The target is adenylate kinase from Candidatus Dojkabacteria bacterium.

Target sequence: MNVLIIGPSGSGKDTQSDLLEKDFGFTMISTGALLRKEVDKETMLGKEIEKYLDEGKWVPTEITYKLLEKEYLEITSENIIFNGVVRYPEQVNLLDNLLEKKGETLDSVLLLNLDNETAVKRLTARGREDDEKDLIISRLNEFKESFDPILNSYKQRDILIDIDASKTIEEVHLEIVNKLNL

Starting minibinder: PPPSPGEARDQQASAQIFLQNVAFFMEQQQHLQERRLRKGEIGPEEVEDDEDMFLRPMDIAEAYVRAQRAQ

The two are predicted to dock like this:
Amino acid sequence: MNVLIIGPSGSGKDTQSDLLEKDFGFTMISTGALLRKEVDKETMLGKEIEKYLDEGKWVPTEITYKLLEKEYLEITSENIIFNGVVRYPEQVNLLDNLLEKKGETLDSVLLLNLDNETAVKRLTARGREDDEKDLIISRLNEFKESFDPILNSYKQRDILIDIDASKTIEEVHLEIVNKLNL
Amino acid sequence: PPPSPGEARDQQASAQIFLQNVAFFMEQQQHLQERRLRKGEIGPEEVEDDEDMFLRPMDIAEAYVRAQRAQ
């Protein structure tokens, strides 16, 4: 089973991924972890990643998907959680193409859905001052799309699962297990 | 007029993509700073609440919007 999980780190995404690993033997593939590992190795690619981050730039999709492909092709687990893997619309197709290399498809997309204020508060409480949350919320109020193209793509495939992430860790886990038929 | 319950949930859902990207970038920058501090490449004053760094969540948000349009 191939599952994509979507949500900011304050949504409980990492906690829920850990529970699926523990209770059902999922293997997590995390783009963020792969980038951090490459930086820690001090490779030429790791130095290039550092340069993008120092310049306040996003790491190009070419780099992130190169690392992701290497990790995915080496994994033998039947159950995989993709964390931080689809962040831009073009990556919807890139993930599909990656899975096709093993003759697989994406089975479900878990959206950890949380109100903006709570999500920003949790995000900024992780070593940031609270005044940053007001700035991010203000930007969100200016940013207007009725439905994100990534989420629309998965909704049209009937694989998007909207999870109420405001519940307790245990309640959210139970809902995920039920919706995935685990 | 306020959005319907379904519209409000859709708007909230779309915000999770934006917030996921902000969180993602912040985590990479934080890791890099923590690593450099451990290795003695920077001092504690370079890691603390620098206004340039704390305005980075908002700058990250703006960079995400620009990157979304360019890619």

Every structure and binding effect described here is inferred by computation, not observed in an experiment.

## Mutant 1

What does E62G+R69M, in the binder's second helix, do?

Result: Predicted binding is essentially unchanged, so the starting design remains the running best. Glycine gives up the salt bridge to target R139, while methionine settles against target F143. Gains and losses may cancel.

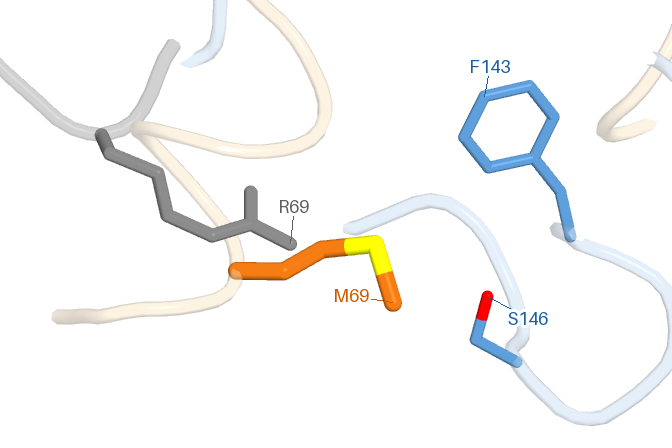
R69M near target F143 and S146, with the old binder overlaid on the new pose, the old side chain gray, the new orange and target residues blue. Dashes in these pictures mark polar contacts in a single prediction; the text goes by what most predictions agree on, which may be fewer bonds.

## Mutant 2

How does the first helix take Q29P+K39R?

Result: Predicted affinity decreases sharply. Binder Q29 had hydrogen-bonded to the backbone of target L53, and binder K39 had paired with target E42; the mutant cannot be placed reliably. Helix-disrupting proline is the likelier culprit, though it is not tested alone.

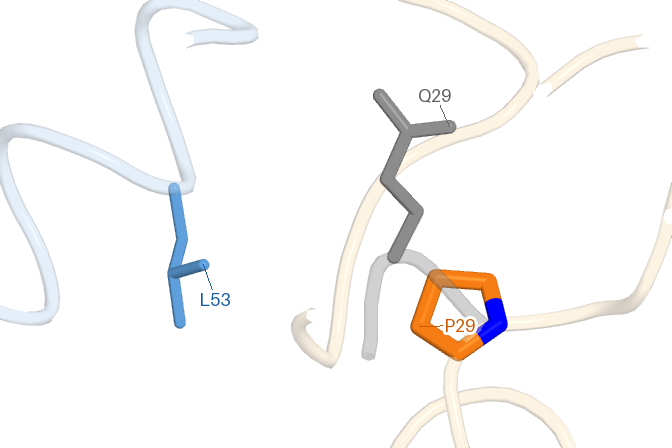
Q29P beside target L53.

## Mutant 3

What about H31L+L32Y, on the same helix?

Result: This mutant ranks worse. Leucine at 31 still touches target R36 but cannot replace histidine's hydrogen bond to D40, a plausible cost. Tyrosine at 32 keeps target L53 and trades E50 for D54.

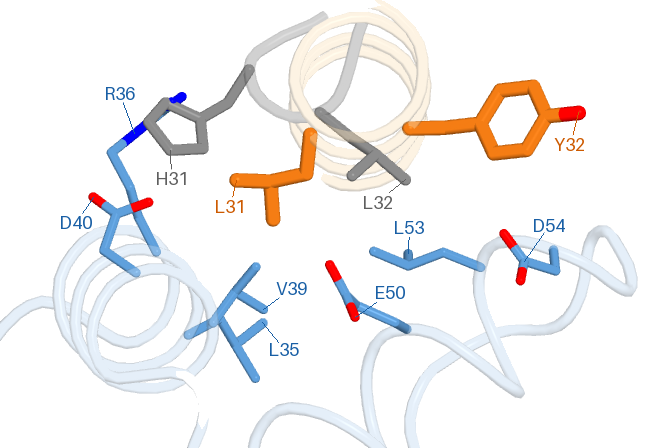
H31L+L32Y among target R36, D40, E50, L53 and D54.

## Mutant 4

Where does Q29R+P57L lead?

Result: Predicted affinity increases, making this the running best. Arginine keeps the hydrogen bond to target L53's backbone, lies against that residue and adds a salt bridge to D54. Binder position 57 has no stable target contact before or after, although removing proline may steady the second helix. Either mutation could be responsible.

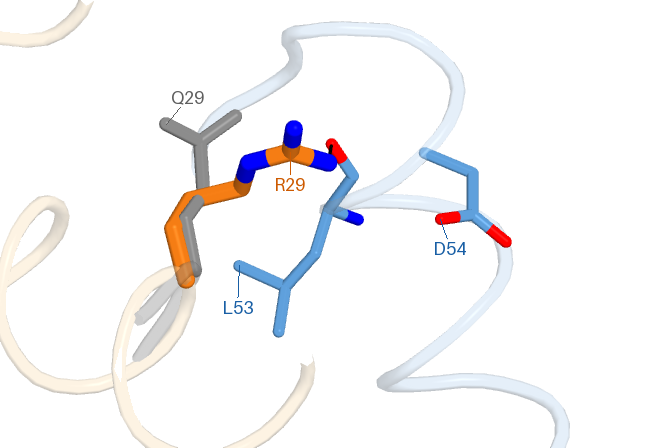
Q29R with target L53 and D54.

## Mutant 5

Does swapping isomers, I17L, matter?

Result: Predicted binding stays about level, and isoleucine is kept. Both side chains nestle against target F147, I150 and L151, with leucine also reaching I6. This hydrophobic patch seems to accept either shape.

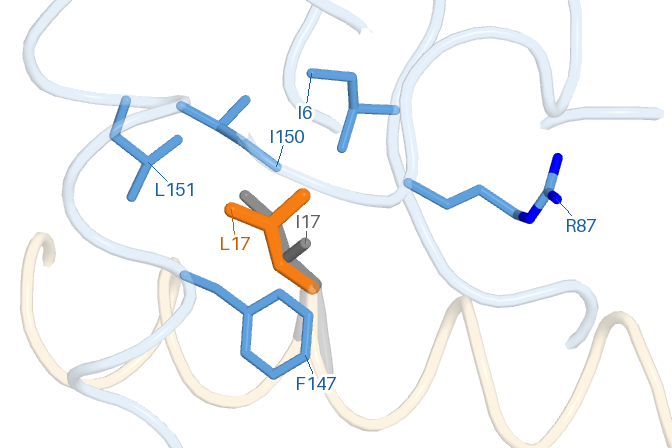
I17L among target I6, F147, I150 and L151.

## Mutant 6

What follows from L32V+F54Y?

Result: The pair is predicted to diminish binding. The shorter valine stays by target E50 but exchanges L53 for V39. Tyrosine meets target L123, T124 and I136 just as phenylalanine did. That points tentatively to valine, though the added hydroxyl could also carry a cost.

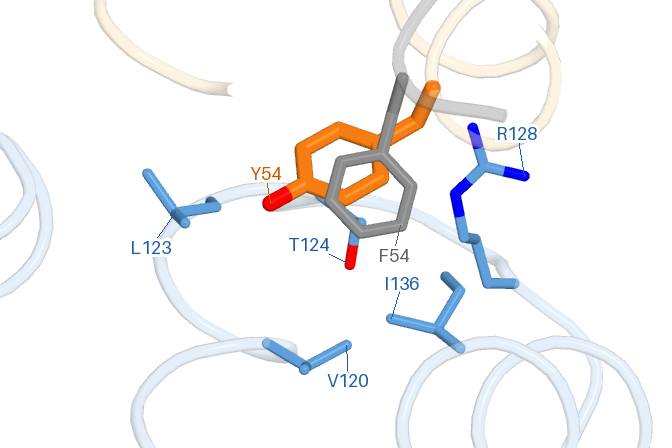
F54Y near target L123, T124 and I136.

## Mutant 7

How do the more polar side chains of A15D+V65N fare?

Result: Predicted binding is reduced. Binder position 15 leaves target K144 for L140 and a hydrogen bond to N116. At binder position 65, valine touched target F143, S146 and F147, whereas asparagine retains only F143. Losing nonpolar cover there may outweigh the new bond.

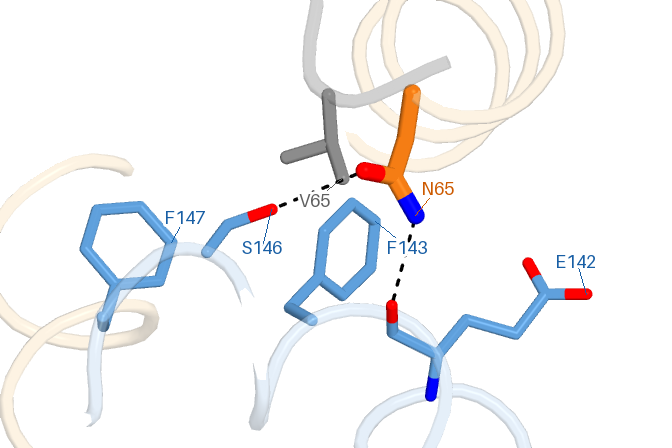
V65N beside target F143, S146 and F147.

## Mutant 8

What does the extra bulk of A13I bring?

Result: Predicted affinity hardly moves, and alanine stays. Isoleucine contacts the same target residues, L111 and L151, so its added carbons apparently find little more to grip.

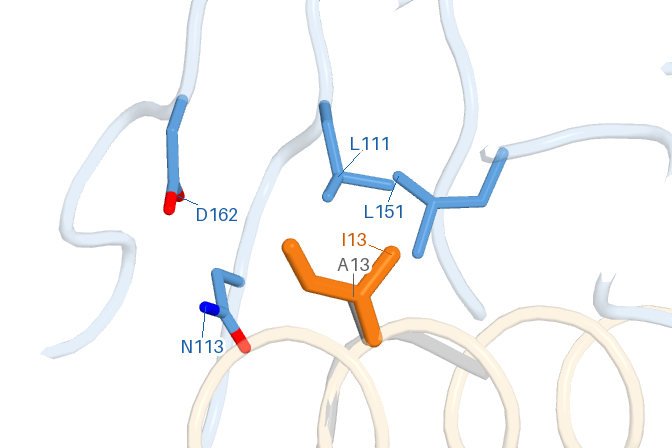
A13I near target L111 and L151.

## Mutant 9

And exchanging a hydroxyl for an amide, S14N?

Result: This mutation is predicted to boost binding and joins the running best. Serine touched target K144 and hydrogen-bonded to D148. Asparagine keeps these contacts and adds hydrogen bonds to the target backbone at K144, S146, F147 and D148. Its longer reach, with both donor and acceptor groups, probably explains the gain.

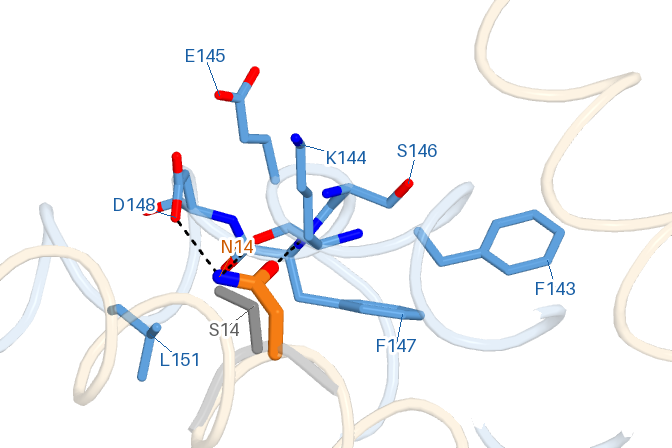
S14N alongside target K144, S146, F147 and D148.

## Mutant 10

What happens with R29V+H31R?

Result: Predicted affinity decreases. Valine only grazes target L53 and loses the hydrogen bond to its backbone. Arginine at 31 forfeits the bond to target D40 and puts positive charge beside target R36. Both changes look unfavorable, but their shares cannot be separated.

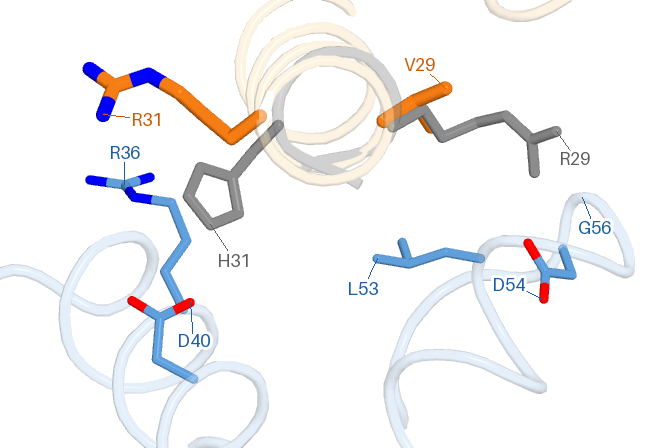
R29V+H31R near target R36, D40 and L53.

## Mutant 11

How does Q11W+R35S compare with the running best?

Result: It ranks far worse. Binder R35 formed salt bridges with target D40, E42 and E50, while serine makes no lasting contact. Tryptophan keeps glutamine's contact with target K144 and adds N141, so abandoning the acidic cluster is the more likely cause.

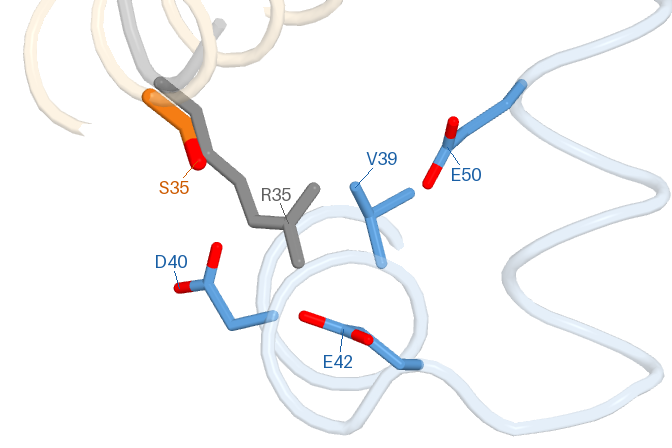
R35S with target V39, D40, E42 and E50.

## Mutant 12

Q20Y+Y64I adds one aromatic ring and removes another; what is the balance?

Result: Predicted binding is about the same, and neither mutation is kept. Glutamine's hydrogen bonds to target K13 and the G7 and V86 backbone give way to tyrosine's bonds to the I5 and G84 backbone, with broader packing. Isoleucine at 64 holds target W58 but loses Y88. The effects may offset each other.

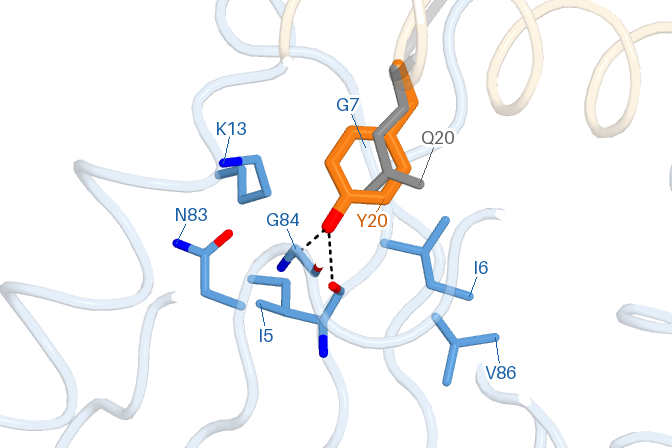
Q20Y among target I5, G7, K13, G84 and V86.

## Mutant 13

What should we expect of L19P+D59Q?

Result: Predicted binding is greatly reduced, and the binder shifts position. Leucine lay against target P8, L123 and L140; proline keeps only L140 and may distort the helix. Glutamine at 59 also drops the salt bridge to target R139, so both could contribute.

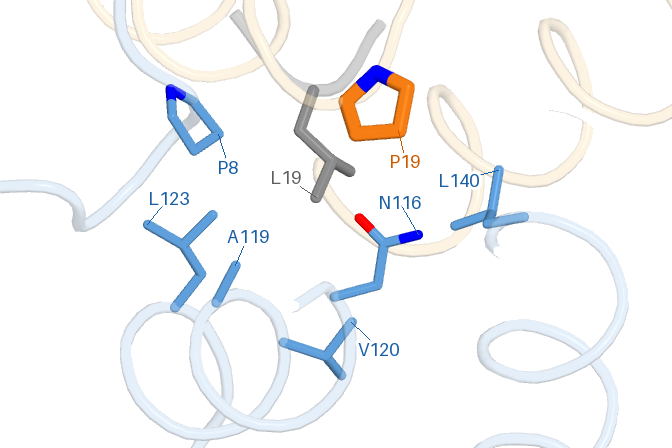
L19P near target P8, L123 and L140.

## Mutant 14

Binder F25 and A61 both touch target W58, so what does F25Q+A61E do?

Result: Predicted binding is improved, and the pair enters the running best. Glutamate hydrogen-bonds to target W58 and Y88, as alanine's side chain cannot. Glutamine keeps target W58 but releases L53 and K57, while binder R29 gains contacts with target K57 and W58. The new polar bonds may drive the gain, though neither mutation is isolated.

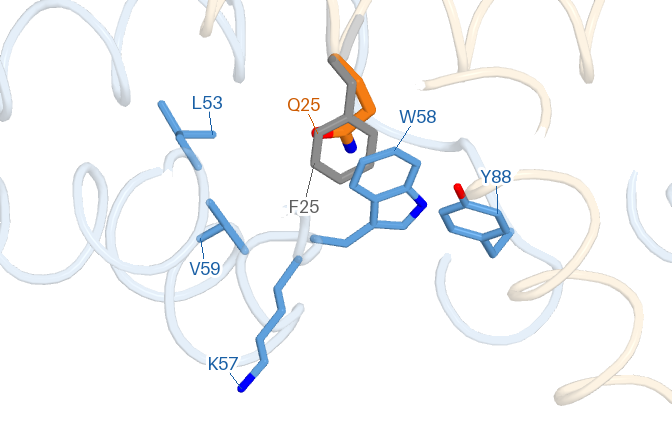
F25Q beside target L53, K57, W58 and Y88.

## Mutant 15

What is the effect of Q16M+E61D?

Result: The mutant ranks worse. Methionine adds contact with target P8 and A119 but sacrifices glutamine's hydrogen bond to the L114 backbone. Aspartate still bonds to target W58 and Y88, which casts suspicion on methionine without clearing the shorter acid.

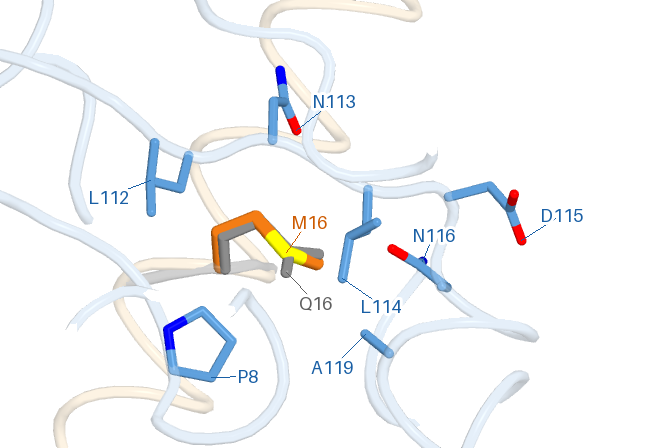
Q16M among target P8, N113, L114 and A119.

## What the predictions favor

The best design overall is mutant 14, which carries S14N+F25Q+Q29R+P57L+A61E and ranks far better than the start.

Final sequence: PPPSPGEARDQQANAQIFLQNVAFQMEQRQHLQERRLRKGEIGPEEVEDDEDMFLRLMDIEEAYVRAQRAQ

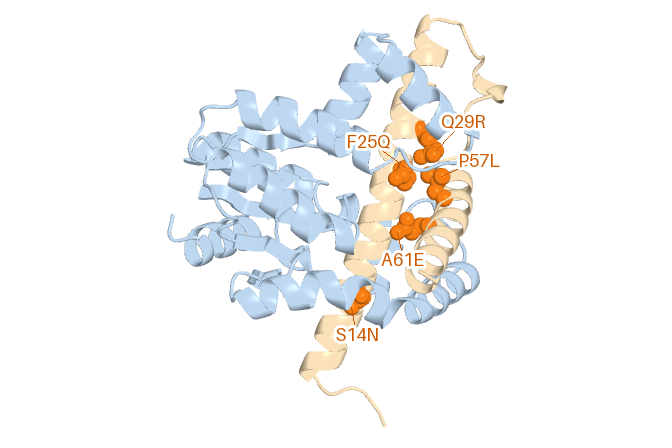
The final complex, with the target pale blue, the binder pale orange and side chains that differ from the start as orange spheres.

So what does this target want? Along the binder's first helix, the predictions favor polar side chains that reach the target's backbone. The clearest case is asparagine at 14, facing target K144 to D148. Paired mutations also suggest glutamine at 16 for target L114, and arginine at 29 for target L53. Further along, they favor histidine at 31 for target D40, and arginine at 35 for the acidic patch around it.

Hydrophobic residues appear to suit other binder positions: isoleucine or leucine at 17, leucine at 19 and 32, and valine at 65 against target F143. Around target W58 and Y88, the favored binder combination is glutamine at 25 with glutamate at 61.

The changes to avoid, each seen only alongside another mutation, are proline within the first helix, loss of binder R35, positive charge beside target R36, and nonpolar replacements that remove the hydrogen bonds made by binder positions 16, 29 and 31.